Scientist: The target is a bacterial HTH hxlR-type domain-containing protein.

Target sequence: MKQSTPLPGRPVRGSHTGRPIMALLDLLGRRWVLRVLWELRDGSAPTFRQLQQRCGGVSSSVLTERLRELGEADLVEHTGEGYVLTGQGTALLGRLAPLDAWAADWHPKATRD

Starting minibinder: SPFSFEEFLFALVNRLRAFAERDLGYEFGYNDPEADREVEEFLASLSPEAREGFYELARELKAILAAQ

All structures and binding changes here come from a model's predictions, not from measurement.

The first step swaps binder L to F at position 16, in helix 1, and E to F at position 49, in helix 3. What happens?

Colleague: Predicted affinity falls sharply. In the parent, our best design so far, L16 rests against target L25 and E49 against target P108. The variant cannot be placed reliably, so its contacts are unknown. A rigid ring may fit poorly where two leucines meet, but either swap could be responsible.

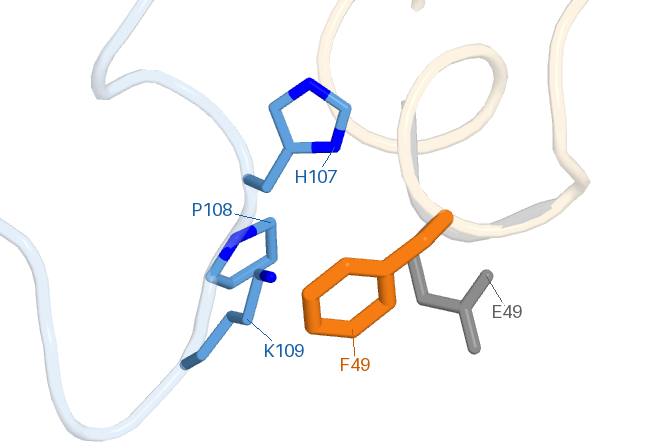
E to F at position 49 near target H107, P108 and K109, with the old side chain gray, the new one orange and target residues blue. Throughout, dashed lines are the polar contacts of just the one model drawn; the text follows the consensus of the predictions, so the two can differ.

Scientist: What about V to L at position 13, in helix 1, with Q to W at position 68, the binder's last residue?

Colleague: A large predicted loss. Binder V13 sits against target L25 and L28, while Q68 only grazes target R19. Both replacements are larger and might crowd the interface, though no dependable arrangement emerges to show it.

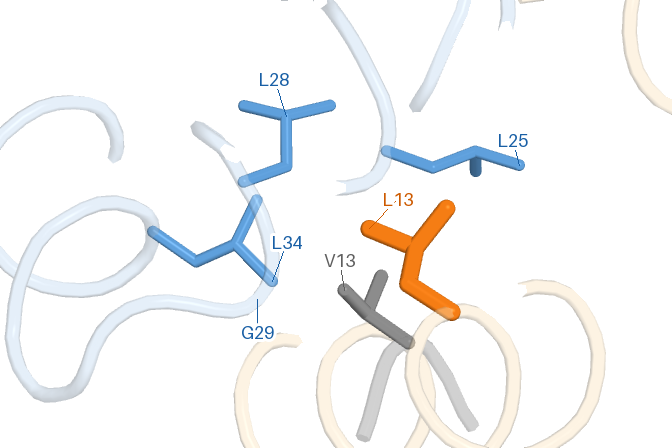
V to L at position 13, with target L25, L28, G29 and L34.

Scientist: And F to I at position 28, in the loop after helix 1?

Colleague: Predicted affinity falls. The binder's F28 ring spans target V12, M22 and D26, whereas isoleucine reaches only D26. Binder Y30 also loses its hydrogen bond to the backbone of target R31. Being hydrophobic seems insufficient here without the ring's reach.

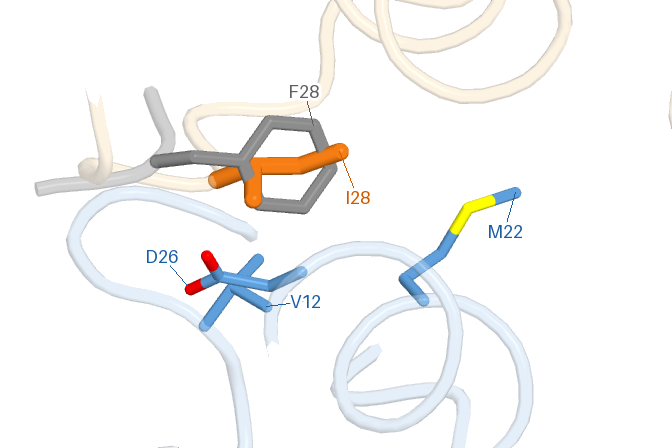
F to I at position 28, beside target V12, M22 and D26.

Scientist: Next comes F to D at position 54, in helix 3.

Colleague: That brings a steep predicted loss. Binder F54 only brushes target W106, yet with aspartate the binding geometry becomes uncertain. So slight a contact hardly explains this. The ring may support the binder's own core, where a charge would be costly.

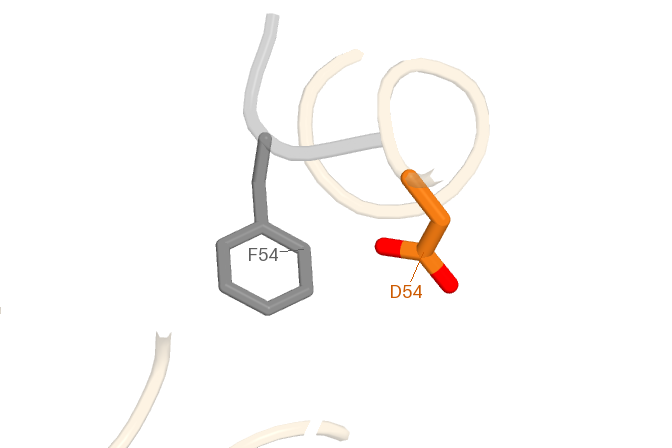
F to D at position 54, overlaid on the parent's pose, with no target residue close enough to draw.

Scientist: How about R to N at position 17, in helix 1, plus A to L at position 50, in helix 3?

Colleague: Predicted affinity falls a long way. Binder R17 lies along target L25, D26 and G29 and forms a salt bridge with D26, while binder A50 skims target W106. The new contacts are unresolved. Short, neutral asparagine cannot make that bridge, a plausible cost, but the leucine may contribute too.

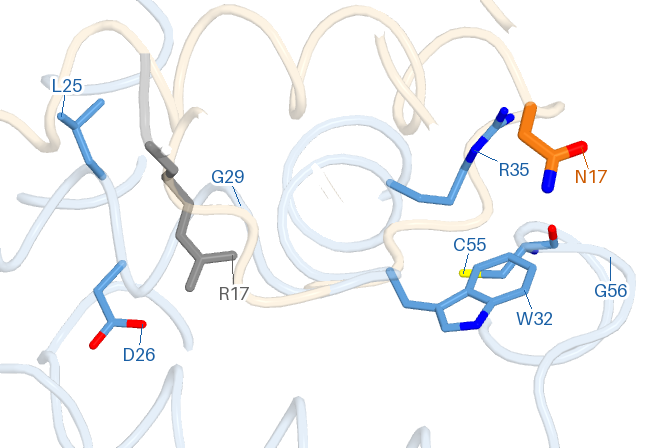
R to N at position 17, overlaid on the parent's pose, with target residues including L25, D26 and G29.

Scientist: Now two loop swaps: Y to W at position 26 and Y to N at position 30.

Colleague: The predicted loss is large. Binder Y26 nestles against target V12, S15 and M22. Binder Y30 touches target R30 and hydrogen-bonds with target Q3 and the R31 backbone. Enlarging one ring and removing the other may disturb the loop's fit, though the modelled complex is too uncertain to say how.

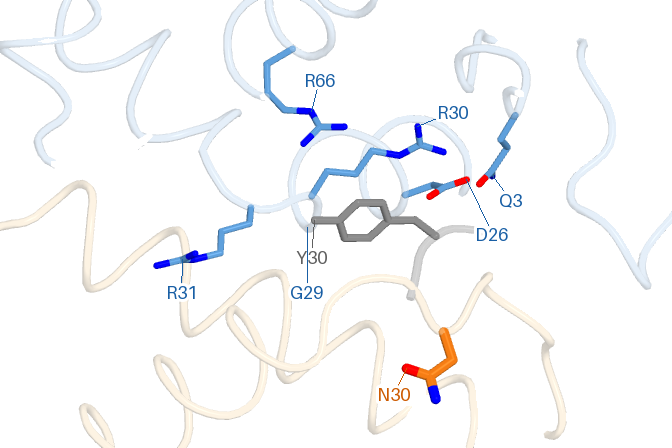
Y to N at position 30, overlaid on the parent's pose, near target Q3, R30 and R31.

Scientist: What of E to Y at position 6, in helix 1, and D to E at position 32, in the loop?

Colleague: Predicted affinity is essentially unchanged, so the parent stays. Binder E6 contacts target L34, R35 and W38, with a salt bridge to R35. Tyrosine gives up L34 but keeps the other two and hydrogen-bonds to R35. The longer E32 settles against target R31, while binder Y30 loses its bond to that residue's backbone. These trades may cancel.

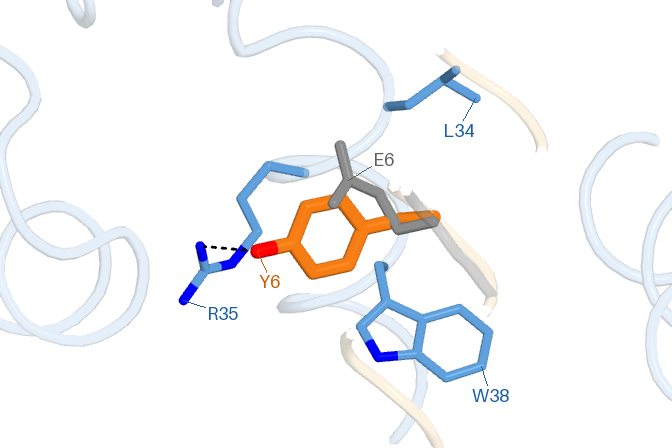
E to Y at position 6, with target L34, R35 and W38.

Scientist: And E to K at position 6, alone?

Colleague: Predicted affinity falls steeply. The variant has no trustworthy placement, but lysine would put a positive charge beside target R35, where glutamate offers a negative one. Since neutral tyrosine appears tolerated, repulsion is a likelier cause than simply losing the salt bridge.

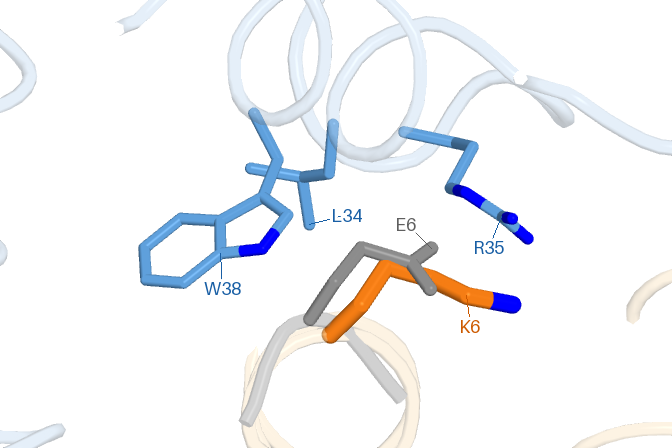
E to K at position 6, with target L34, R35 and W38.

Scientist: Staying in helix 1, what follows L to R at position 9 and R to H at position 17?

Colleague: A heavy predicted loss. Binder L9 meets target L34 and L96, a hydrophobic patch that should suit arginine poorly. Histidine, shorter and mostly neutral, is unlikely to preserve the salt bridge to target D26. Both are inferences, as the model cannot settle on a complex.

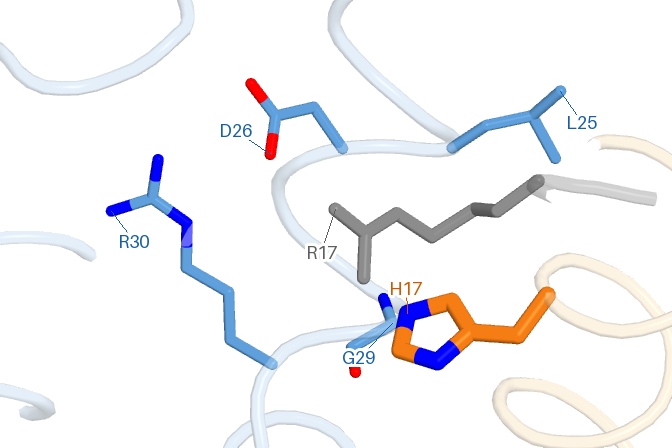
R to H at position 17, overlaid on the parent's pose, near target L25, D26, G29 and R30.

Scientist: In the same helix, take E to W at position 6 with N to Q at position 14.

Colleague: Predicted affinity rises, and this becomes the parent. Binder W6 lies against target R35 and W38, giving up the salt bridge and the L34 contact. A broad aromatic ring can suit both arginine and another tryptophan, which may compensate. Binder Q14 keeps the hydrogen bond to the target's G29 backbone, with less packing there. Binder R17 trades packing on target D26 for a bond to its backbone, while binder F5 and V13 lose target L96 and L25, respectively. Neither swap can take sole credit.

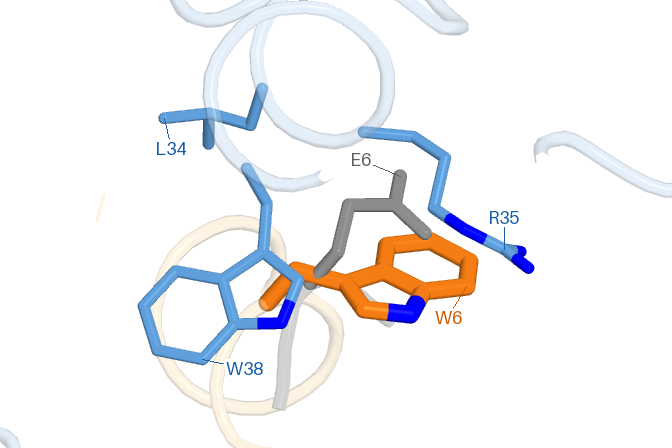
E to W at position 6, with target L34, R35 and W38.

Scientist: Then D to G at position 32, in the loop, and G to F at position 53, in helix 3?

Colleague: There is a large predicted loss. Binder D32 and G53 have only glancing contact with target R31 and W102, respectively, and the variant's placement is unclear, so contacts explain little. Glycine might loosen the loop, or phenylalanine might lack room.

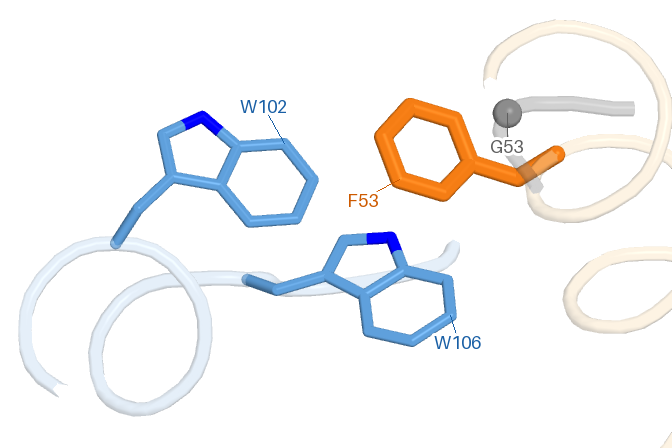
G to F at position 53, near target W102 and W106.

Scientist: Suppose helix 1 takes V to I at position 13 and Q to N at position 14.

Colleague: Predicted affinity falls. Binder I13 reaches target L25 as well as L28, and N14 regains packing against target G29. Some contacts return elsewhere too, but binder R17 loses its hydrogen bonds to the target's L25 and D26 backbones and its contact with G29. The seating of that arginine may matter more than the added packing.

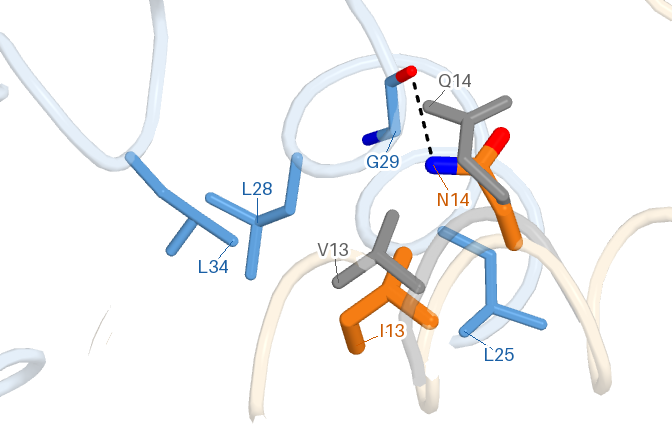
V to I at position 13 and Q to N at position 14, with target L25, L28, G29 and L34.

Scientist: What does L to Y at position 24, late in helix 1, do?

Colleague: It produces a severe predicted loss. Binder L24 just grazes target M22, and tyrosine finds no lasting partner. Binder E27 even gains a salt bridge with target R13, so the contacts do not account for the result. Perhaps leucine matters to the binder's own packing.

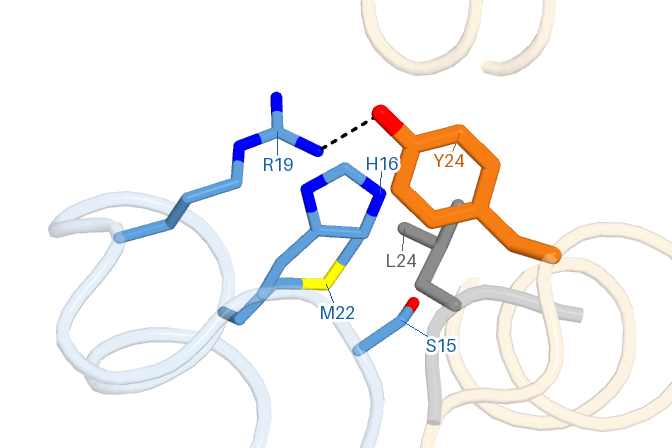
L to Y at position 24, near target S15, H16, R19 and M22.

Scientist: And R to Q at position 15, also in helix 1?

Colleague: A predicted gain, carried forward as the new parent. Neither side chain has a steady contact with the target, but binder D32, E34 and A35 now lean against target R31. The effect looks indirect, possibly because removing a charge lets that stretch of the binder shift.

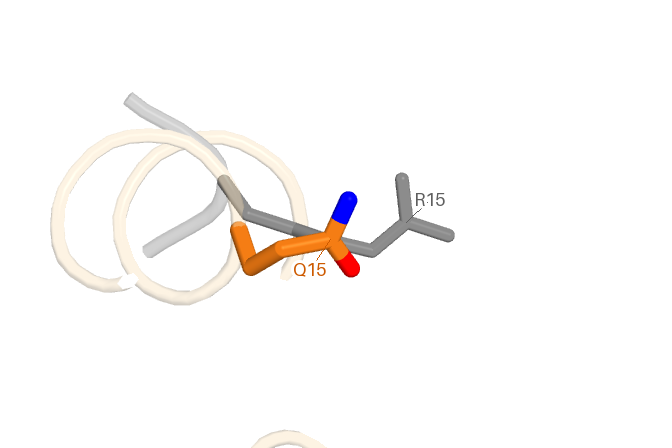
R to Q at position 15, with no target residue close enough to draw.

Scientist: In helix 3, how do A to E at position 50 and K to S at position 62 fare?

Colleague: Predicted affinity falls. In this parent, binder A50 touches target W106 and hydrogen-bonds to it through its own backbone. E50 holds neither contact, and position 62 has no steady partner before or after. Binder F8 also loses target W102 and W106. Weaker coverage of those tryptophans may be the cost, whichever swap causes it.

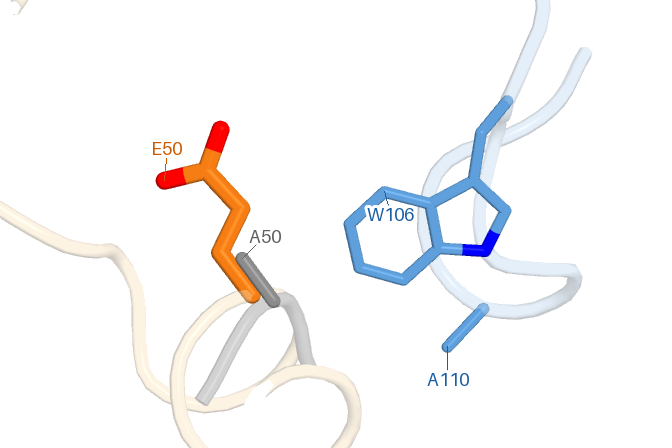
A to E at position 50, near target W106 and A110.

Scientist: The next step pairs W to E at position 6 with Y to D at position 30.

Colleague: The result is a predicted loss. Binder E6 contacts target L34 as well as R35 and W38, but its earlier salt bridge is absent. Binder D30 loses tyrosine's hold on target R30 and R31 and sits near target D26, where like charges probably repel. Binder L46 and A50 also lose interactions with target W106. The two swaps' effects cannot be separated.

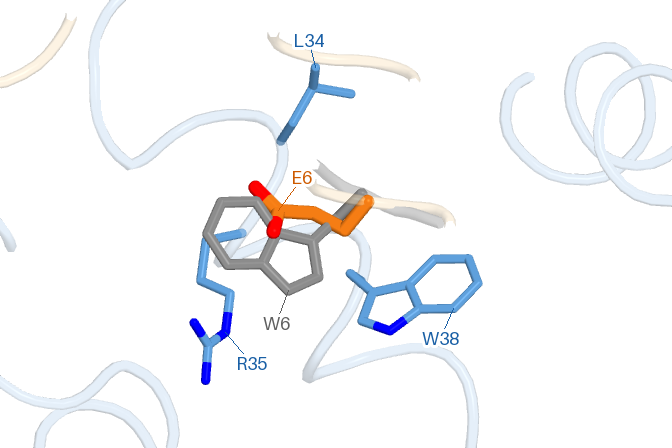
W to E at position 6, with target L34, R35 and W38.

Scientist: What about E to L at position 27, in the loop, with A to L at position 50?

Colleague: Predicted affinity falls far below the parent's. Binder E27 lightly touches target V12, R13 and G14, and A50 sits against target W106. No reliable complex is predicted after the swaps. Both variants carrying L50 fare badly, hinting that it fits poorly, although it never appears alone.

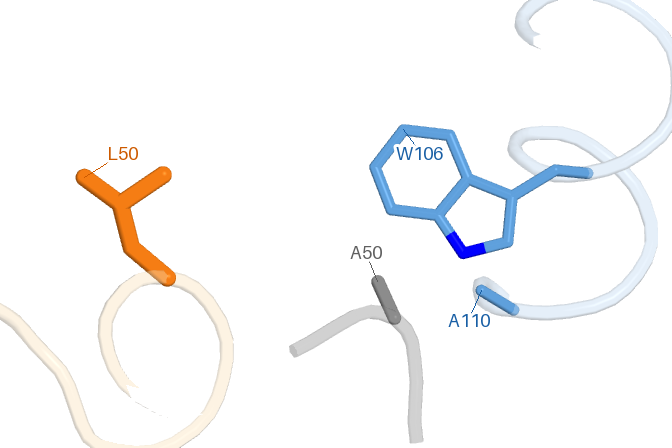
A to L at position 50, overlaid on the parent's pose, near target W106 and A110.

Scientist: And E to K at position 7, in helix 1, with A to E at position 50?

Colleague: Predicted affinity rises, and both swaps enter the parent. Binder E50 keeps alanine's packing and backbone bond with target W106 and adds packing and a hydrogen bond with target H107. K7 has no steady target contact. Binder P2 and F3 pick up target T111 and A103, respectively, while binder A35 leaves target R31. The same glutamate accompanies a predicted loss when paired with S62, so its value may depend on context, or K7 may help indirectly.

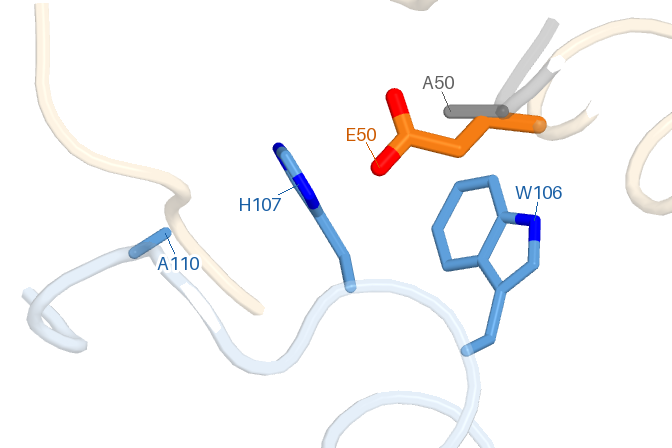
A to E at position 50, near target W106, H107 and A110.

Scientist: How about F to Y at position 3, in the opening loop, with E to A at position 50?

Colleague: Predicted affinity holds about level, and the parent is kept. Binder F3 touches target A103, W106, H107 and A110, while tyrosine retains only A110. Alanine at position 50 still meets target H107 but lacks both hydrogen bonds and the W106 contact. The thinner contacts do not explain an unchanged outcome, and they caution against calling E50 essential.

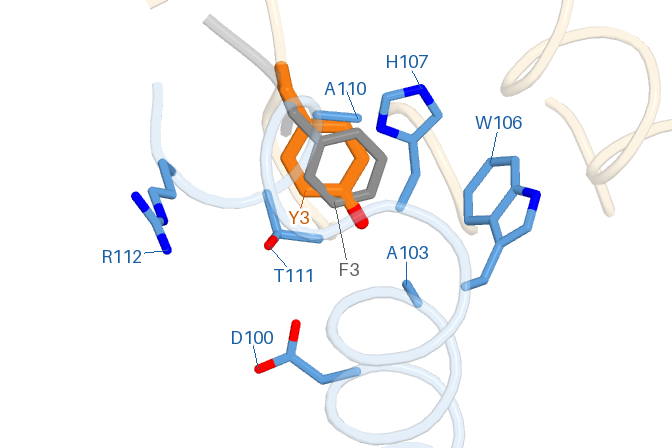
F to Y at position 3, with target residues including A103, W106, H107 and A110.

Scientist: Which design comes out best overall?

Colleague: The one combining E to W at position 6, E to K at position 7, N to Q at position 14, R to Q at position 15 and A to E at position 50. Its predicted affinity is far above the start's, and its interface is confidently modelled.

Final sequence: SPFSFWKFLFALVQQLRAFAERDLGYEFGYNDPEADREVEEFLASLSPEEREGFYELARELKAILAAQ

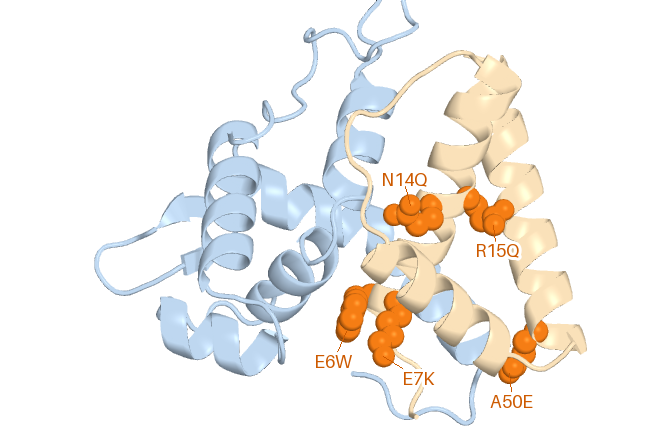
The whole final complex, target pale blue and binder pale orange, with side chains that differ from the start as orange spheres.

Scientist: So what does this target want from a binder?

Colleague: The predictions favor a hydrophobic face on helix 1, with binder F5, L9, F10, V13 and L16 covering the target's leucine-rich surface. Beside it, they favor a long positive side chain at position 17 for target D26, and the pairing of aromatic W6, against target R35 and W38, with the Q14 amide bonding to the target's G29 backbone.

In the binder's loop, they favor aromatic Y26 and F28 over target V12 and M22, and Y30 beside target R30. Acidic E34 and E38 in helix 2 meet target R31. Binder F3, F8, L46, F54 and L57 cover the patch around target W102 and W106, where position 50 can be alanine or glutamate, depending on context.

The predictions disfavor a positive charge at position 6, isoleucine in place of the ring at 28, tyrosine at 24 and aspartate at 54. Paired swaps also suggest avoiding charge at 9, extra bulk at 13 and 16, shorter side chains at 17, an acid at 30 and leucine at 50. Positions with little or no target contact deserve care too, since neutral glutamine at 15 is favored over arginine without any steady contact of its own.